Tuning a nanobody against an Achromobacter YggL family protein

The target is a YggL family protein from Achromobacter: MPKPKMRTPSFNVPAGKRLDRLTRRQRKKLHVGEFQQFVFEVRALLKEDSSDETLLDSLIDMIESRKLYFGGMVGQSKIDGLVSSAIGSPSDEDRQAVLDWLHKRPEVTEAKAGAFVDAWYGWD

The starting binder is a 116-residue nanobody: EVQLVESGGGLVQAGGSLRLSCAASGSFLSISLMGWYRQAPGKQRVVVASILPNGFARYSNSVKGRFTISRDNAKNTVYLQMNSLKPEDTAVYYCWLRLTLETKYWGQGTQVTVSS

Modelled complex:
């Protein structure tokens, strides 16, 4: 049996349900267990005189090359958005790759990536 | 600044169909989670459907099998195809989207009325 990575769905599981008592169909319908989907936040600060358009086009190209999607805001010398996966959930390697890419950019003064957040239940 | 423009609401007979659209515009690159809520008279606003950029969708039990959510990422537009409409579906339907963990926007709402 495959050993899942520990992305324990504590407060993200619908109330009154236990994962071990749900059928596969119920888990898929609820987006829990093996059907859980995660996103992570990315924030970056840019040099004040930096052009955002070239950086953003390059960022989108890099993100999509990993079969990921970026959604967010850019402006006022910062980037703030969410990364999701086209094929499931982002991996730890995906998150590190996005961070590493941003840190190599001369336009970027700071970059941070957040913890994985449940895409469906993590928005309180 | 982000604006959401809903369209496609109206009056329809039970059993009929409507397609709602919601286009997002403004200062953003793209959108993470999009969806629809509805609010019936005298009730709380409740989720109808939501969709991730990869096309995975979530539906409330009351609409599953009858409604289909879809999105066009290039146009930043979300759609709700509503089939087999019932009088109980009568509500104001609100488009919403999320850009960041803390940033969420709502449309002004579009009325859907299903007559018997």
């Amino acid at each position: 049996m495959p050993k899942p990575k520990m992305r324990t769905p504590s407060f993200n599981v619908p109330a009154g349900k236990r994962l071990d008592r749900l059928t596969r169909r119920q888990r898929k319908k609820l987006h829990v267990g093996e059907f859980q989907q995660f996103v992570f936040e990315v924030r970056a600060l840019l040099k004040e005189d930096s052009s955002d358009e070239t950086l953003l086009d390059s960022l989108i190209d890099m993100i999509e090359s990993r079969k990921l999607y970026f959604g967010g805001m850019v402006g006022q010398s910062k980037i703030d958005g969410l990364v999701s996966s086209a094929i499931g959930s982002p991996s730890d390697e995906d998150r590190q790759a996005v961070l590493d890419w941003l840190h190599k950019r001369p336009e970027v003064t700071e970059a941070k990536a957040g913890a994985f957040v449940d895409a469906w239940y993590g928005w309180d | 600044e982000v604006q959401l423009v809903e369209s496609g609401g109206g009056l329809v007979q039970a059993g009929g169909s409507l397609r709602l659209s919601c286009a997002a515009s403004g200062s953003f690159l793209s959108i993470s989670l999009m969806g629809w809520y509805r609010q019936a008279p005298g009730k709380q606003r409740v989720v109808v459907a939501s969709i991730l950029p990869n096309g995975f969708a979530r539906y409330s039990n009351s609409v599953k099998g009858r409604f289909t959510i879809s999105r066009d990422n290039a146009k930043n537009t979300v759609y709700l195809q509503m089939n087999s409409l019932k009088p109980e579906d009568t509500a104001v339907y609100y488009c919403w989207l999320r850009l960041t963990l803390e940033t969420k926007y709502w449309g002004q709402g579009t009325q859907v009325t299903v007559s018997s």

The nanobody's CDR1 meets a hydrophobic patch at target L56, I60 and F70 and pairs with the backbone of G72. CDR2 reaches from target Y69 and A86 past Q37 to H31, W120 and Y121, while CDR3 lies against target E41, M73, D80, L82 and W123. Numbering runs sequentially along each chain and follows no antibody scheme, and all mutations are in the binder. Every structure here is predicted, and the binding outcomes are computed from those models, not measured.

Variant 1. R58I replaces a CDR2 arginine that rests against target H31, W120 and Y121. Predicted binding is essentially unchanged, so the starting design remains the parent, the best design so far. I58 keeps those neighbors and adds target F11 and L30, showing that extra contacts need not bring a gain.

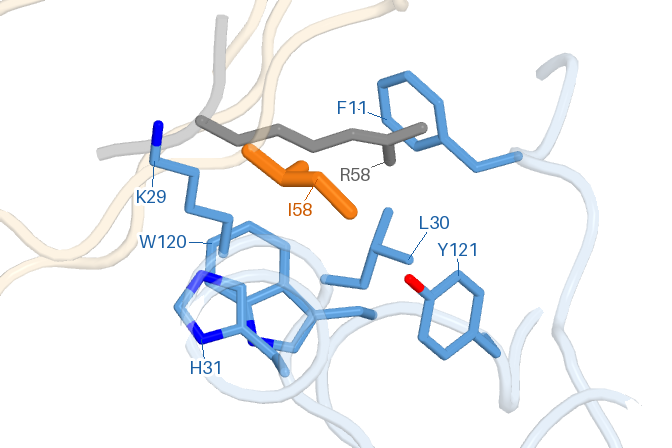
R58I is shown with the old side chain in gray, the new one in orange, and target residues including F11, H31, W120 and Y121 in blue. Each close-up shows one of several predicted models, with close polar atoms joined by dashes; the text counts only contacts that most of the models share.

Variant 2. F56N changes a CDR2 phenylalanine lying against target Q37 and W120. The variant is predicted to bind better and becomes the parent. N56 hydrogen-bonds to Q37, which suggests that this target amide is better served by a polar partner than by a ring.

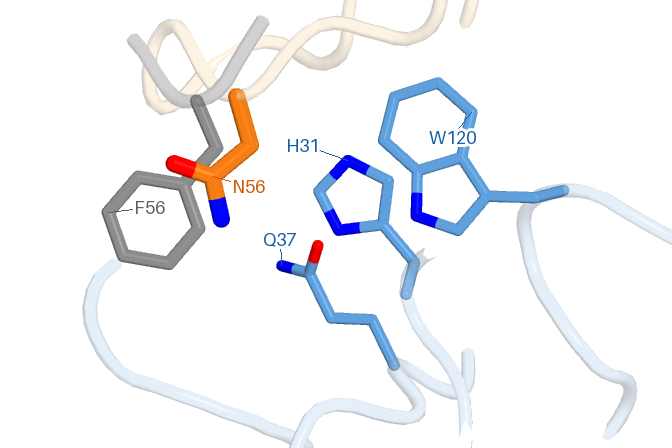
F56N beside target H31, Q37 and W120.

Variant 3. L52A shortens a CDR2 leucine that contacts target Q37, A119 and W120. Predicted affinity decreases sharply, and L52 stays. The complex cannot be modelled reliably, perhaps because a methyl group cannot supply leucine's nonpolar packing.

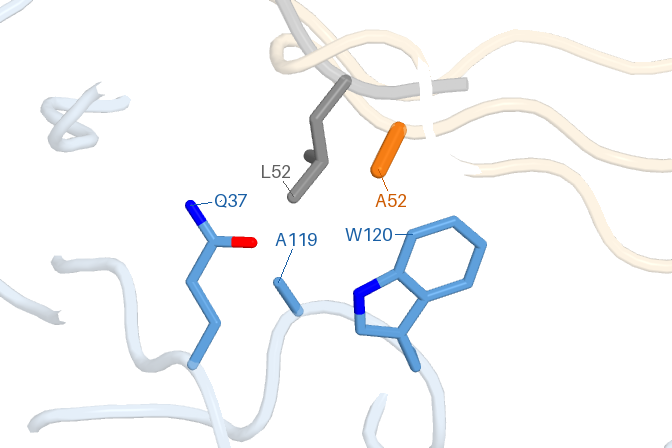
L52A with target Q37, A119 and W120.

Variant 4. I51M alters a CDR2 isoleucine that only grazes target W120. Predicted binding is much weaker, and the mutation is dropped. No dependable binding geometry emerges. So little contact does not explain the loss; I51 may instead support the loop's shape.

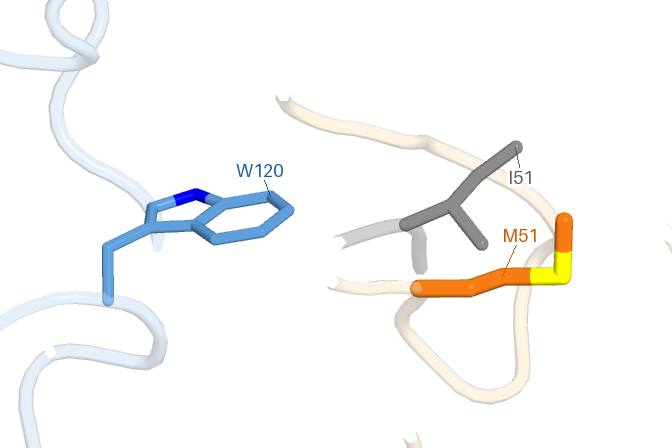
I51M near target W120.

Variant 5. L99A and T100R change CDR3, where the leucine touches target G72 and M73 and the threonine touches target D80. The pair is predicted to impair binding severely and is discarded. The binder's placement becomes uncertain. Lost packing or added bulk could be responsible, but the two effects cannot be separated.

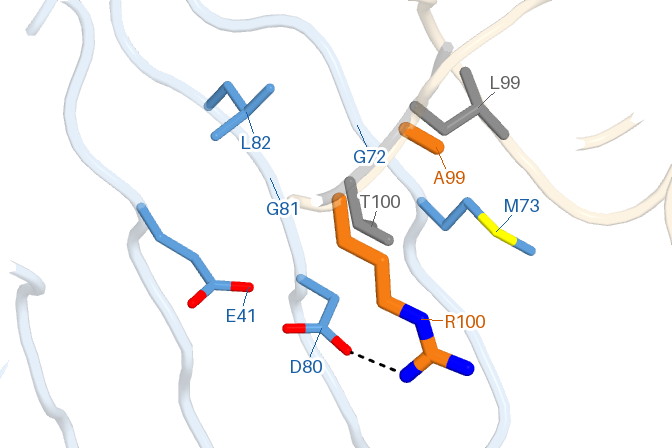
L99A and T100R with target G72, M73, D80 and their neighbors.

Variant 6. N54T replaces a CDR2 asparagine that hydrogen-bonds to the backbone of target S85 and touches A86. The mutation is expected to hurt, so N54 remains. There is no trustworthy model of the complex, but threonine branches close to the backbone and may fit poorly here.

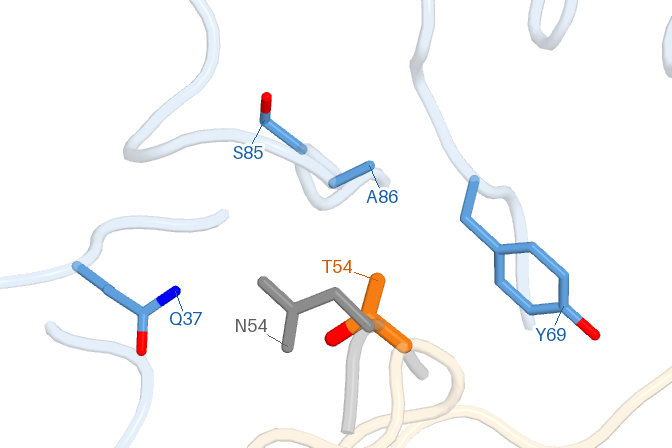
N54T near target Q37, Y69, S85 and A86.

Variant 7. N54W puts tryptophan in place of the same asparagine, beside target S85 and A86. This variant is predicted to bind worse and is set aside. W54 lies against target Y69, S84, S85 and A86 without the hydrogen bond. The binder shifts and its L52 leaves target Q37 and A119, probably to accommodate the large ring.

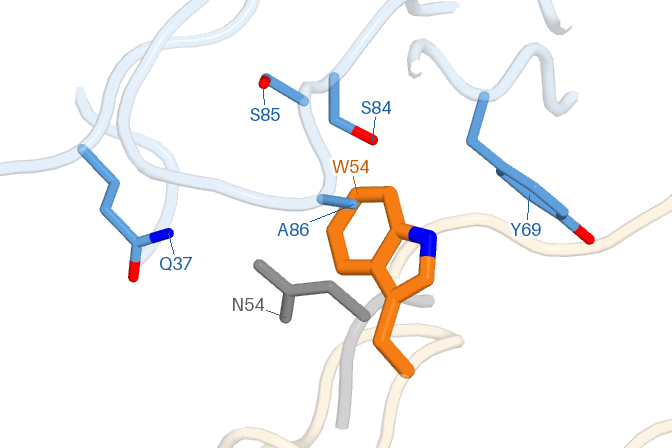
N54W with target Q37, Y69, S84, S85 and A86.

Variant 8. N56R exchanges the asparagine bonded to target Q37 for arginine. Predicted affinity decreases greatly, and the parent stands. The prediction settles on no reliable arrangement; arginine may be too long for a spot that suits a short amide.

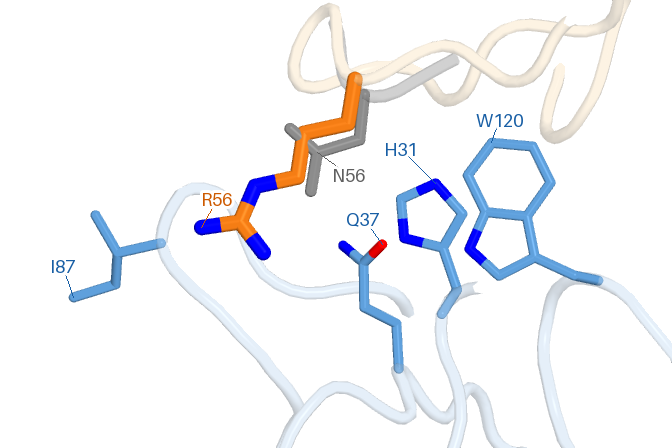
N56R near target H31, Q37, I87 and W120.

Variant 9. R58I is now made in the parent carrying N56, where R58 contacts target H31, W120 and Y121 and hydrogen-bonds to the W120 backbone. Predicted binding is much stronger, making this the new parent. I58 gives up that bond but adds target F11 and L30, and its hydrocarbon side chain plausibly suits this largely nonpolar cluster. The same mutation is neutral alongside binder F56, so its value depends on position 56, although the contacts do not show why.

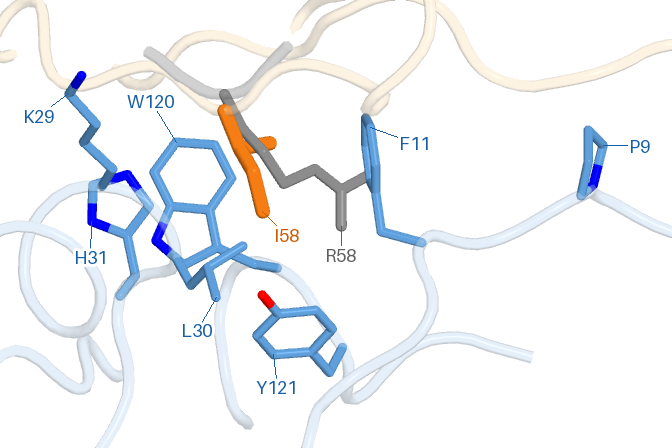
R58I among target residues including F11, L30, H31, W120 and Y121.

Variant 10. I51W enlarges the isoleucine that brushes target W120. It is predicted to impair binding and is not kept. W51 finds no consistent target partner, the binder shifts, and its framework residues Y37 and V47 lose contact with target P9. As with methionine, an indirect effect on the binder's shape seems likely.

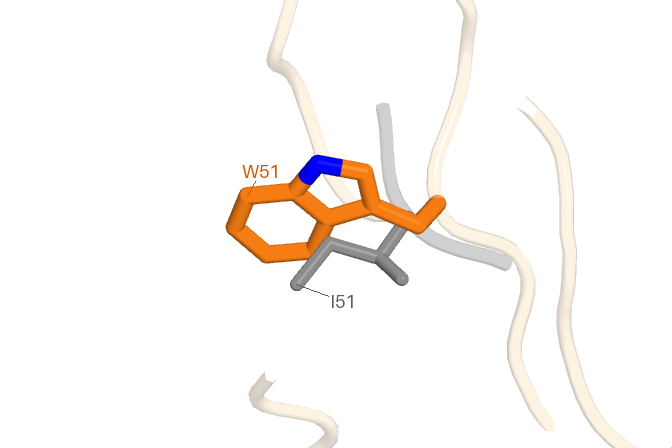
I51W, with the old binder laid onto the new pose and no target residue close enough to draw.

Variant 11. I58K places lysine where isoleucine meets target F11, L30, H31, W120 and Y121. Predicted affinity decreases, so I58 is retained. K58 hydrogen-bonds to Y121 but loses L30, and binder N56 loses its bond to target Q37. With N56 present, this cluster appears to prefer a nonpolar side chain to either lysine or arginine.

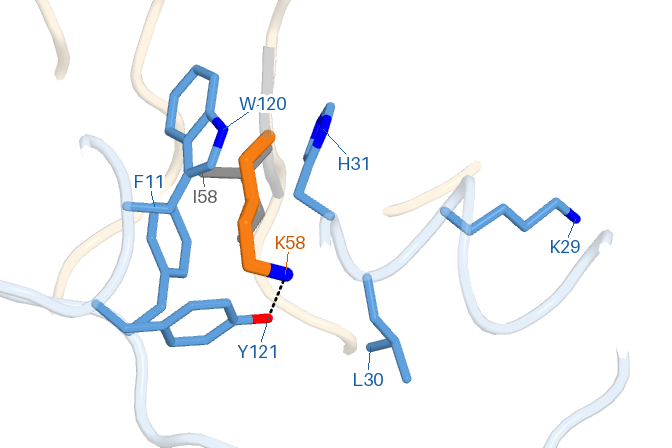
I58K with target F11, K29, L30, H31, W120 and Y121.

Variant 12. P53L replaces a CDR2 proline resting on target Y69. Predicted binding stays about level, and the parent is unchanged. L53 also touches Y69. Binder S32 gains hydrogen bonds to the backbone of target G71 and L82, while binder S30 loses one to target F70 and packing against target Q37 diminishes. These changes may cancel.

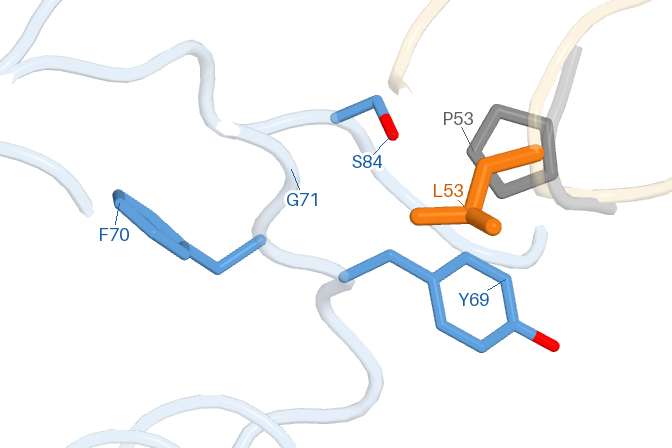
P53L beside target Y69, F70, G71 and S84.

Variant 13. L29Y is combined with P53L. In the parent, CDR1 residue L29 touches target I60 and pairs with the G72 backbone, while binder P53 touches target Y69. The combination is predicted to improve binding, and both mutations are carried forward. Y29 keeps the backbone bond and covers target L56, I60 and F70; L53 stays on Y69. Since P53L alone is neutral, the gain points to tyrosine, possibly in cooperation with L53. Its ring may fill the hydrophobic patch more fully.

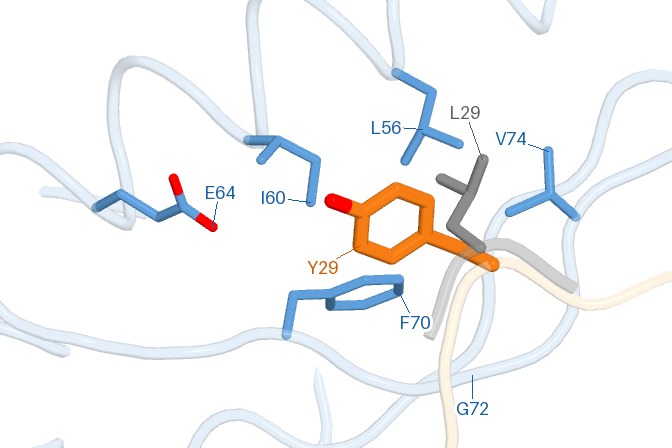
L29Y with target L56, I60, F70, G72 and nearby residues.

Variant 14. N56R is made in this parent, where N56 touches target H31, Q37 and W120 and hydrogen-bonds to Q37. The variant is predicted to bind far worse and is rejected. R56 retains only W120, and binder N54 loses its hold on target A86. Both arginine variants thus suggest that a short partner for Q37 matters.

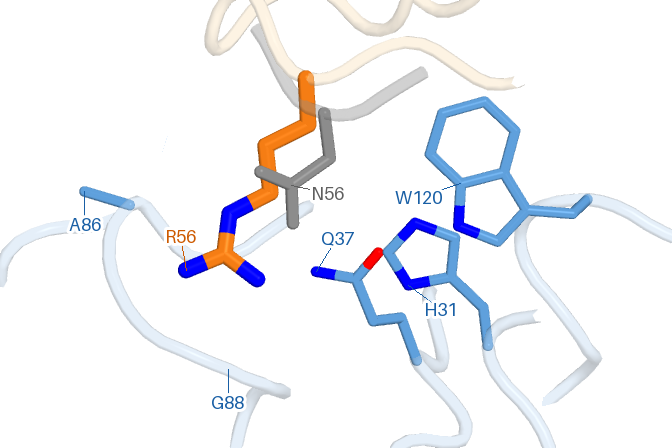
N56R near target H31, Q37, A86, G88 and W120.

Variant 15. N54F comes with R98K. Binder N54 contacts target Y69 and A86 and bonds to the S85 and A86 backbone; R98, in CDR3, lies against target L82 and W123. Together the mutations are expected to hurt badly, and neither is kept. F54 touches target Y69 and S84 through A86 without hydrogen bonds, while K98 keeps only W123. The ring may be unwelcome, as in N54W, but either mutation could contribute.

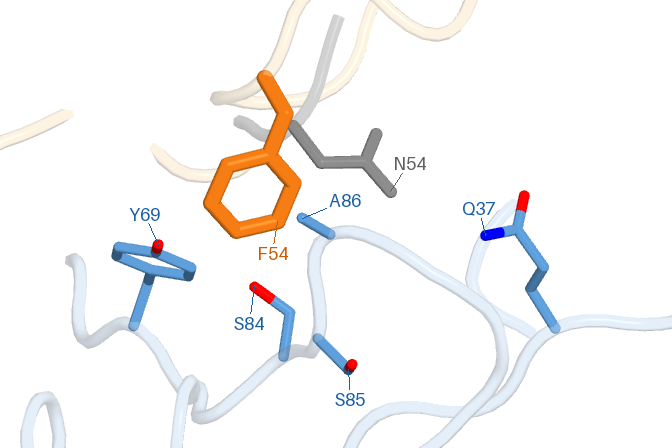
N54F with target Q37, Y69, S84, S85 and A86.

Variant 16. N54D turns the amide bonded to the backbone of target S85 and A86 into a carboxylate. Predicted affinity hardly moves, and the parent keeps N54. D54 still touches target Y69 and hydrogen-bonds to target Q37 instead. Those backbone bonds therefore seem replaceable, provided the side chain stays polar and shaped like asparagine.

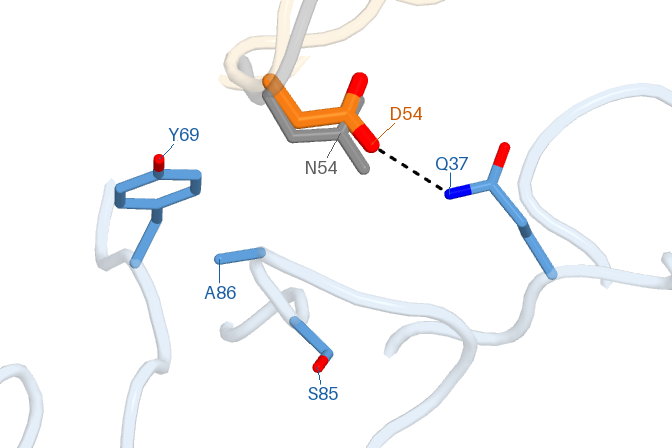
N54D beside target Q37, Y69, S85 and A86.

Variant 17. Y29E substitutes glutamate for the tyrosine covering target L56, I60 and F70. Predicted binding is far weaker, so Y29 stays. E29 has the same neighbors and the same backbone bond to target G72, although binder S32 and N54 lose bonds to target L82 and A86, respectively. The likely cost is pulling a charge out of water onto a hydrophobic surface.

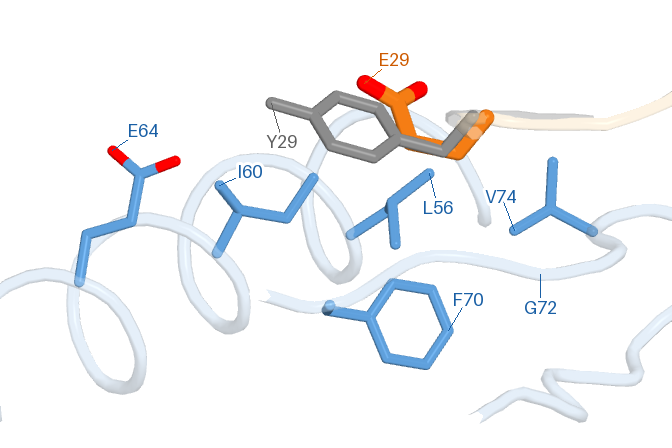
Y29E with target L56, I60, E64, F70, G72 and V74.

The best design is variant 13, which carries L29Y, P53L, F56N and R58I and is predicted to bind far better than the starting nanobody: EVQLVESGGGLVQAGGSLRLSCAASGSFYSISLMGWYRQAPGKQRVVVASILLNGNAIYSNSVKGRFTISRDNAKNTVYLQMNSLKPEDTAVYYCWLRLTLETKYWGQGTQVTVSS

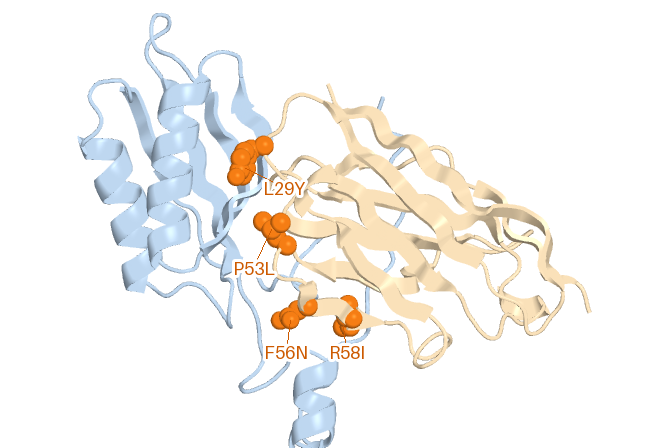
The final complex, with the target in pale blue, the binder in pale orange and side chains that differ from the start as orange spheres.

Against this target, the predictions favor hydrophobic packing at three binder positions: tyrosine at 29 over target L56, I60 and F70, leucine at 52 against target A119 and W120, and isoleucine at 58 among target F11, H31, W120 and Y121. They also favor short polar side chains in CDR2: asparagine at 56 to bond with target Q37, which lets I58 pay off, and asparagine or aspartate at 54. Binder position 53 accepts proline or leucine, while I51 and the CDR3 pair L99 and T100 are best left alone. The predictions argue against a negative charge at 29, a positive charge at 58 once N56 is present, arginine at 56, threonine or a bulky ring at 54, and trimming 52 to alanine.